Student: The target is a DUF6233 domain-containing protein from Streptomyces: MDGIPRDQLPRALVCLEGDQVLEVRVTRRRHFRGEWWYDLLVRLPSRRDTPRGPVPDVKEVEFSARHPDVQPIEGEDYAVLDPPPADERRRWRISEAPPGSAYEVVVHRLDCAQGALSQKVATDREALRMLADPEEAVTCSVCCPENFLGRLFD

The starting design is a 65-residue minibinder: MKLEEFVKTIVEDAKKNKITAIYVELYDDGGLLWSILISINKDGTATIYESSPKDDEFIVKVIEI

A model of the two together, with the target as the first chain:
């Protein structure tokens, strides 16, 4: 999960045989083949071999487990793992307009070859804000992002 | 999930990072239930040392990885 520090991820318990439990962090939850699956992270004390001999280390282990092997901990907030709402996703690419243009930028879909060299991206709201000012932005005539921005013609 | 399945999962990645041992402590309501040392051997196996101070139990297993 990009953007969430590992120590702020919600915790859960993984149940092993014999009523043994391991506290882990949850990085993602998914529905797969009719079951809820969880992607998990645990940091375990370890020993690493070096040319100067063994040294203490911490091994960060990633693994997956399904319900009911993963049990929630009361008070933890698992909603932080859900995908952001569509209006917060960065689904548009922003390129600089050609020299001499009446506008400053061009808005493209992420998969548009015309904007592929640009690293600048925008959310739906940011793209609509830019397009509200014709001196700031226009849509790309090749990928036609206006067909996908639901509020362009409000 | 089975302990052996969990061990195989964590050992596969540990070999890539030159990790030779991993320590796991498993708890219940009354405190430490098991101390587990997973020693990663050069021959494609791992030795699992399990101890339970509460139950005065010590187990050694060797698994293929």
């Amino acid at each position: 999960m990009d953007g969430i520090p590992r120590d702020q991820l919600p915790r859960a318990l993984v149940c092993l045989e014999g009523d043994q439990v391991l506290e882990v962090r949850v990085t993602r939850r998914r529905h797969f083949r009719g079951e809820w699956w969880y992607d998990l992270l645990v940091r375990l004390p370890s020993r690493r071999d070096t040319p100067r001999g063994p040294v203490p280390d911490v091994k960060e282990v990633e693994f997956s487990a399904r319900h009911p092997d993963v049990q929630p901990i009361e008070g933890e907030d698992y909603a932080v793992l859900d995908p952001p709402p569509a209006d917060e996703r960065r689904r548009w690419r922003i390129s600089e307009a050609p020299p001499g243009s009446a506008y400053e930028v061009v808005v493209h879909r992420l998969d548009c070859a015309q904007g592929a060299l640009s690293q600048k991206v925008a959310t739906d709201r940011e793209a609509l804000r830019m397009l509200a000012d014709p001196e700031e932005a226009v849509t790309c005539s090749v990928c036609c992002p206006e067909n996908f921005l639901g509020r362009l013609f409000d | 999930m089975k302990l052996e399945e969990f061990v195989k999962t964590i050992v596969e990645d540990a070999k890539k990072n030159k990790i030779t041992a991993i320590y796991v402590e498993l708890y219940d309501d009354g405190g430490l239930l098991w101390s587990i040392l997973i020693s990663i051997n050069k021959d494609g196996t791992a030795t699992i040392y399990e101890s339970s101070p509460k139950d005065d139990e010590f187990i050694v297993k060797v698994i293929e990885i």

How does it sit?

Tutor: Every structure and outcome here is computed, not measured. The binder's first strand pairs with the backbone of target Pro45 and Arg47, while its Ile22, Val24 and Leu26 cover target Leu44, Leu22 and Leu16. From the binder's helix, Phe6, Thr9 and Ile10 reach target Leu22, Phe63 and Val61, and Asp13 forms a salt bridge with target Lys59.

Student: How does isoleucine in place of Thr9, with lysine in place of Asp29, affect binding?

Tutor: Positively, the prediction says, and this becomes the current lead. Ile9 keeps the contact with target Phe63, whose ring may prefer a nonpolar neighbour. Lys29 grazes target Asp19, and binder Tyr27 gains a backbone hydrogen bond to target Val21. Either replacement could be responsible.

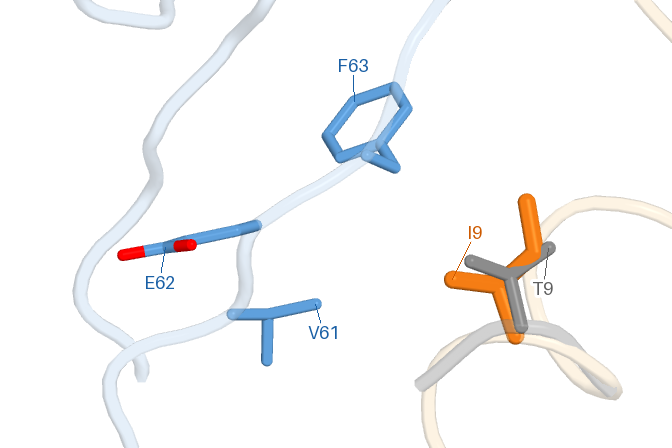
Isoleucine (orange) in place of Thr9 (gray), with target Val61, Glu62 and Phe63 in blue. Only one of the repeated predictions is pictured each time, with dashes for its possible hydrogen bonds; only those that persist from model to model count as bonds in the text.

Student: What happens to complex formation with proline in place of Phe6, alanine in place of Ile19, threonine in place of Ala21 and aspartate in place of Glu25?

Tutor: It is predicted to be strongly disfavoured, with no reliable placement of the binder. Proline may disturb the helix, and alanine probably cannot fill Ile19's space along target Ser46 to Arg48.

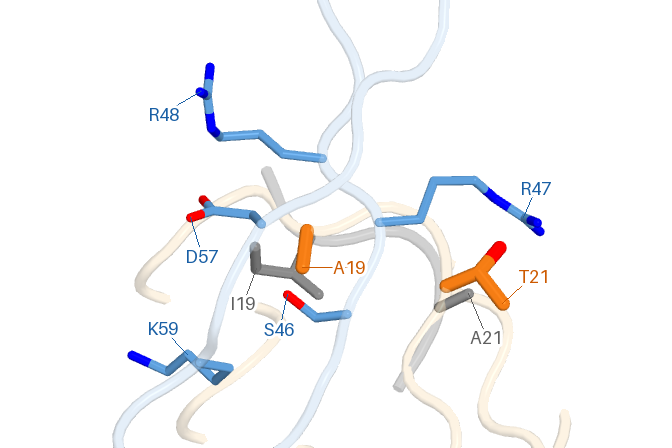
Alanine in place of Ile19 and threonine in place of Ala21, overlaid on the earlier pose beside target Ser46 to Arg48.

Student: Tighter or looser with valine in place of Lys2, tyrosine in place of Phe6, valine in place of Leu26 and glutamate in place of Asp28?

Tutor: Much looser, as modelled, and no convincing complex emerges. Valine may fall short of target Leu16, Gln20 and Leu22, which Leu26 reaches, though the other replacements could matter as much.

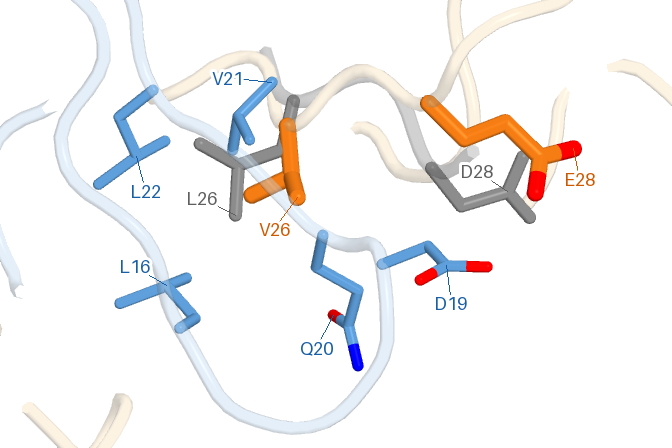
Valine in place of Leu26 and glutamate in place of Asp28, near target Leu16, Asp19 and Gln20.

Student: With phenylalanine in place of Met1, tryptophan in place of Leu26 and histidine in place of Trp34, is binding tightened or loosened?

Tutor: Loosened, by the look of the prediction, which leaves the pose uncertain. Met1 and Leu26 both lean on target Leu16, where bulky rings may be crowded.

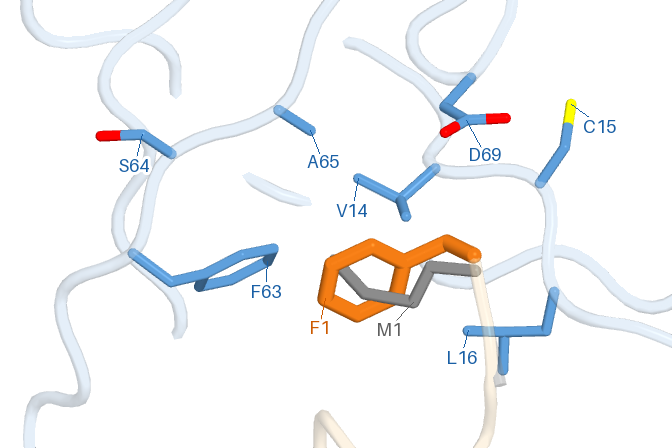
Phenylalanine in place of Met1, near target Cys15, Leu16 and Phe63.

Student: Is tryptophan in place of Lys29 an upgrade or a downgrade?

Tutor: Neither; it is a predicted sideways move, so lysine stays. The ring lies against target Cys15, Asp19 and Val21, where lysine only skims Asp19, yet the extra contact brings no evident benefit.

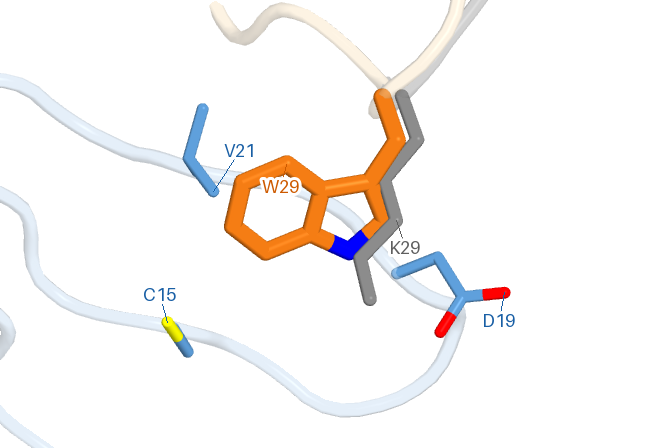
Tryptophan in place of Lys29, beside target Cys15, Asp19 and Val21.

Student: I only have budget for variants that improve binding. Does glutamate in place of Lys2, with tyrosine in place of Phe6, qualify?

Tutor: It doesn't; predicted binding drops sharply, without a dependable pose. Glutamate might repel target Glu17, and tyrosine might bury a hydroxyl where Phe6 meets the nonpolar target Leu22 and Phe63.

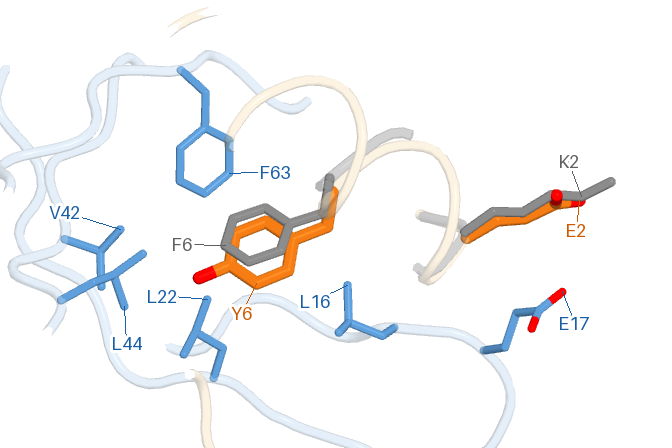
Tyrosine in place of Phe6 and glutamate in place of Lys2, near target Glu17, Leu22 and Phe63.

Student: How would you describe the impact of glutamate in place of Asp13 and arginine in place of Ala14?

Tutor: Very negative, by prediction, with the binder's position unresolved. Glutamate keeps the charge, but its length may not suit the salt bridge to target Lys59, and arginine could repel that same lysine.

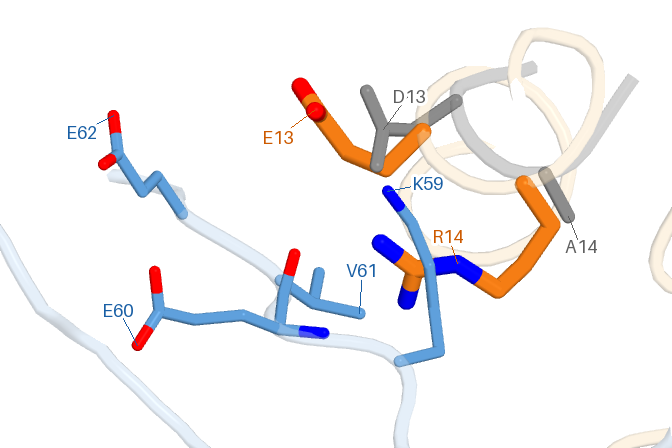
Glutamate in place of Asp13 and arginine in place of Ala14, overlaid on the earlier pose near target Lys59 and Val61.

Student: What does valine in place of Asp28 do to complex formation?

Tutor: It is predicted to leave it about unchanged, so aspartate stays. Both side chains merely brush target Asp19, suggesting a peripheral position.

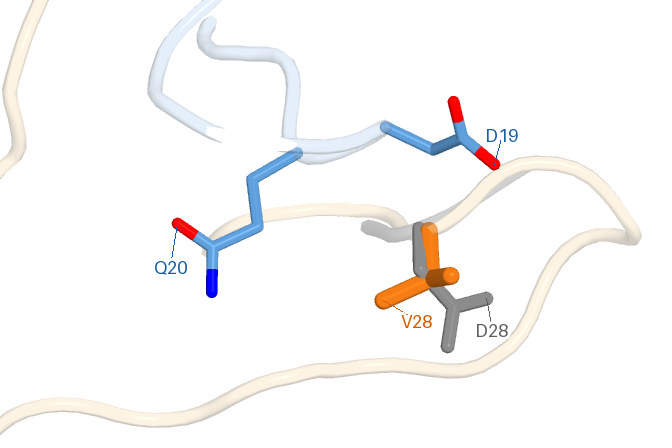
Valine in place of Asp28, near target Asp19 and Gln20.

Student: Tighter or looser after tyrosine in place of Phe6, proline in place of Tyr23, alanine in place of Val24 and glutamate in place of Asp28?

Tutor: Far looser is the expectation, with no trustworthy pose. Tyr23 pairs with the backbone of target Pro45, and proline lacks the amide hydrogen such pairing uses. Alanine also offers target Leu44 less surface.

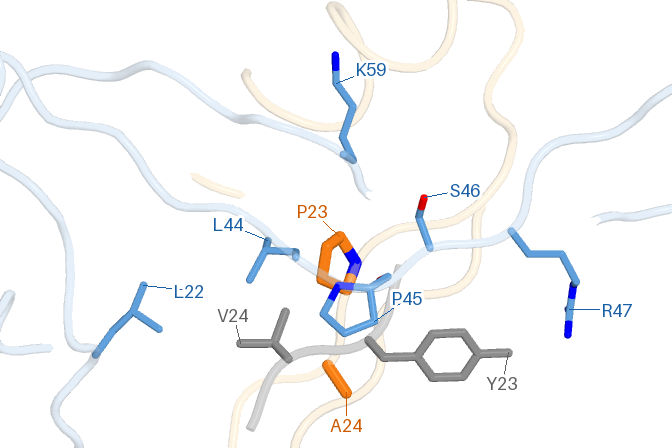
Proline in place of Tyr23 and alanine in place of Val24, overlaid on the earlier pose near target Leu44 and Pro45.

Student: Does aspartate in place of Val24 tighten binding or loosen it?

Tutor: It greatly loosens modelled binding, and no clear pose remains. Val24 rests on target Leu44, so burying a charge there is the likely cost. This time a single replacement accounts for the result.

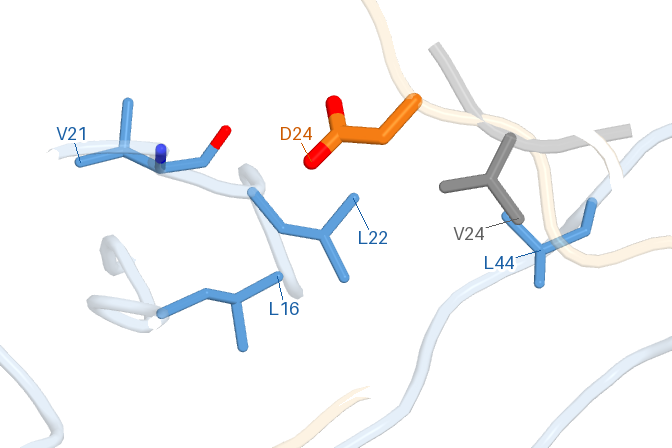
Aspartate in place of Val24, overlaid on the earlier pose near target Leu22 and Leu44.

Student: Upgrade or downgrade for tyrosine in place of Phe6, with leucine in place of Lys29?

Tutor: A predicted downgrade, again without a settled pose. Since position 29 tolerates tryptophan, suspicion falls on tyrosine's hydroxyl near target Leu22 and Phe63, although tyrosine never appears alone.

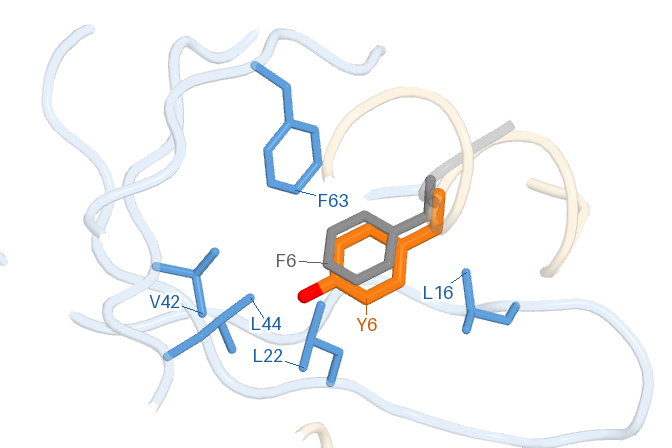
Tyrosine in place of Phe6, near target Leu22, Leu44 and Phe63.

Student: Does serine in place of Lys2 earn a place in my budget?

Tutor: It does; computed binding goes up, making this the current lead. Serine, like lysine, hardly meets the target, so the effect may be indirect: binder Phe6 gains contact with target Leu16, and binder Thr20 adds a hydrogen bond to target Arg47.

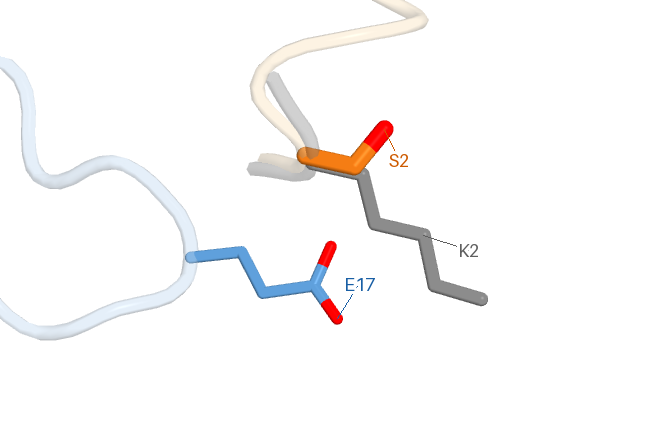
Serine in place of Lys2, beside target Glu17.

Student: What is the impact of alanine in place of Leu3, lysine in place of Asp13, glutamine in place of Ile22 and glycine in place of Tyr27?

Tutor: Strongly negative in the prediction, which cannot place the binder reliably. Lysine would face target Lys59 with a like charge, glutamine would bring polarity to target Leu44, and glycine may slacken the strand.

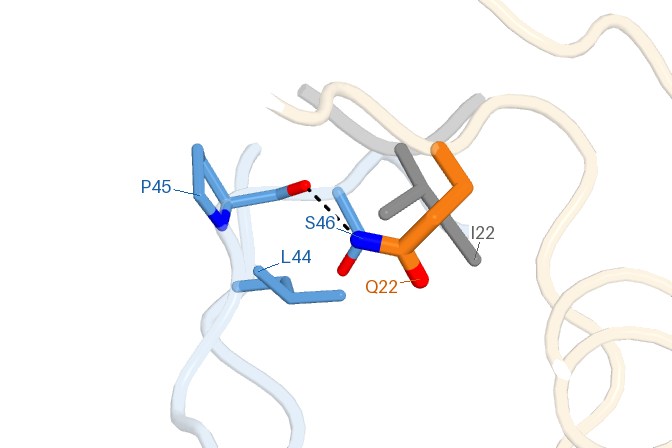
Glutamine in place of Ile22, near target Leu44, Pro45 and Ser46.

Student: Predict complex formation with alanine in place of Asp13, glutamate in place of Thr20, and asparagine in place of both Leu26 and Asp28.

Tutor: It is predicted to be heavily disfavoured, with the pose in doubt. Alanine cannot form a salt bridge to target Lys59, and Asn26 is probably too polar for target Leu16 and Leu22.

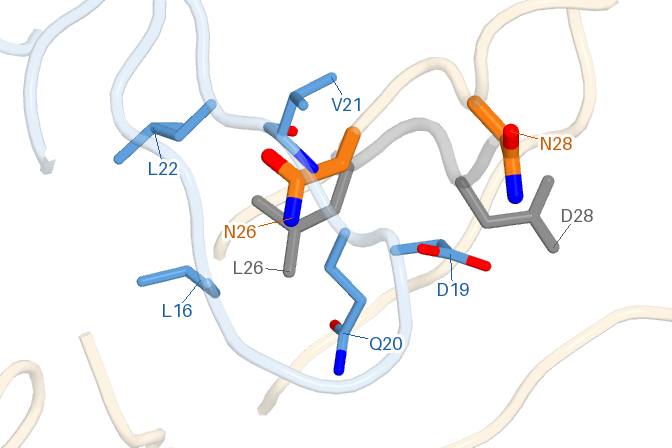
Asparagine in place of Leu26 and Asp28, near target Leu16, Gln20 and Leu22.

Student: Tighter or looser with histidine in place of Leu3, glutamate in place of Ala21, isoleucine in place of Tyr27 and valine in place of Ile48?

Tutor: Tighter, as modelled, and all four join the current lead. Where Leu3 makes only glancing contact, His3 hydrogen-bonds to target Glu17 and Gln20. Glu21 keeps alanine's contacts with target Arg47 and may complement its charge. Ile27 retains the backbone bond to target Val21, and Val48 stays off the interface. The credit cannot be divided.

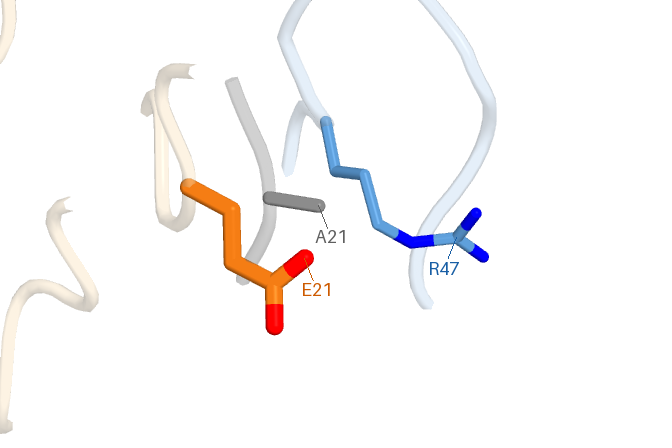
Glutamate in place of Ala21, beside target Arg47.

Student: Is binding tightened or loosened by leucine in place of Ile9, glutamate in place of Lys16 and methionine in place of Leu26?

Tutor: Tightened, going by the prediction, so all three carry forward. Leu9 still meets target Phe63, while Glu16 has no steady partner. Met26 keeps target Leu16 and Gln20 but trades Leu22 for Val21. Its flexibility may help, though such similar contacts hardly explain the gain.

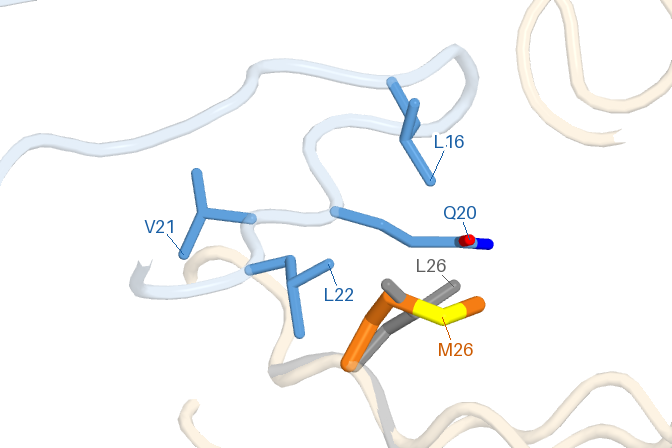
Methionine in place of Leu26, near target Leu16, Gln20, Val21 and Leu22.

Student: Upgrade or downgrade with leucine in place of Met1, arginine in place of Asn17, methionine in place of Glu21 and leucine in place of Ile27?

Tutor: A computed downgrade, so the current lead stands. The backbone bonds survive, but Arg17 puts a positive charge close to target Lys59, and Met21 removes a negative one beside target Arg47. Electrostatics is a plausible cause.

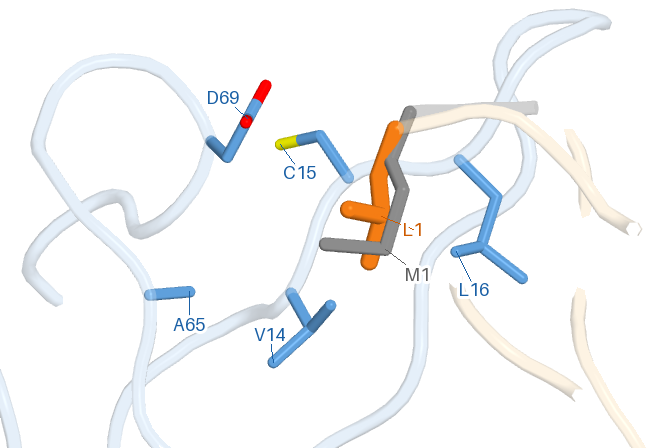
Leucine in place of Met1, near target Cys15, Leu16 and Asp69.

Student: Would leucine in place of Phe6, arginine in place of Glu12, glycine in place of Lys18 and leucine in place of Ile19 qualify for my budget?

Tutor: They qualify; predicted binding rises, and all four are kept. Leu19 adds target Asp57 and Lys59 to isoleucine's contacts with Ser46 and Arg48. Leu6 holds target Leu16 and Leu22 but gives up Phe63, which binder Met1 now reaches. Gly18 preserves the backbone bond to target Asp49, and Arg12 just grazes target Glu62. No single contribution is isolated.

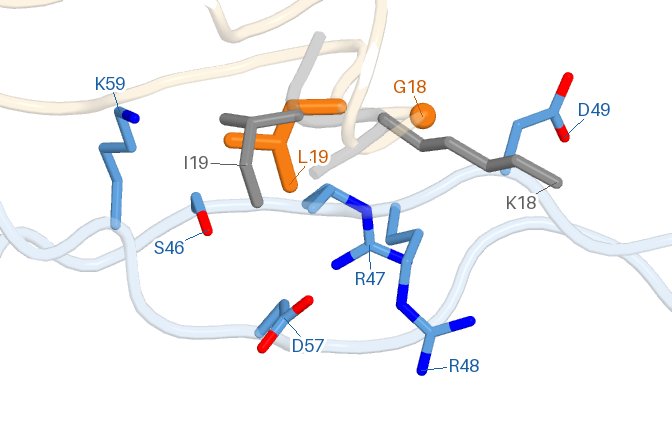
Leucine in place of Ile19 and glycine in place of Lys18, near target Arg48, Asp49, Asp57 and Lys59.

Student: Which design is best overall?

Tutor: That last variant, with a confidently modelled interface and far better predicted binding than the start: MSHEELVKLIVRDAKENGLTEIYVEMIDKGGLLWSILISINKDGTATVYESSPKDDEFIVKVIEI

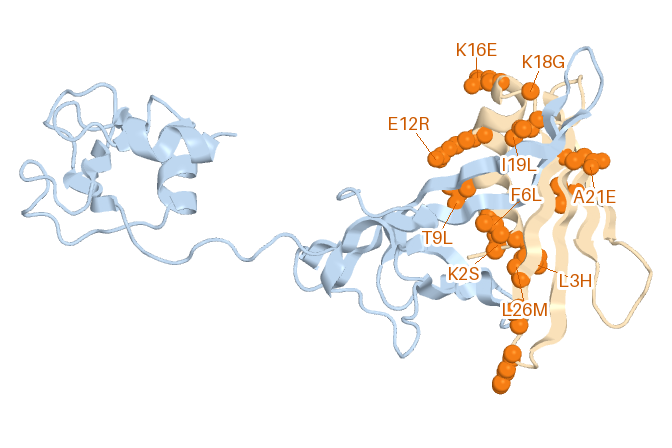
The final complex, with the target pale blue, the binder pale orange and side chains that differ from the start as orange spheres.

Student: So what does this target want from a binder?

Tutor: The predictions favour backbone pairing around a nonpolar core. Binder residues 18, 20, 21 and 23 pair along target Asp49, Arg47 and Pro45, residue 27 with target Val21, and Met1 with target Cys15 and Glu17. Hydrophobic side chains at binder positions 6, 9, 10, 22, 24 and 26 cover target Leu16, Leu22, Leu44, Val61 and Phe63. At the edges, the favoured design offers Asp13 to target Lys59, Glu21 to target Arg47, His3 to target Gln20 and Leu19 to target Ser46 and Arg48.

The clearest thing to avoid is aspartate at position 24. With less certainty, since these come in combinations, the predictions also argue against tyrosine at 6, polar residues at 22 or 26, proline in the helix or pairing strand, and positive charge near target Lys59.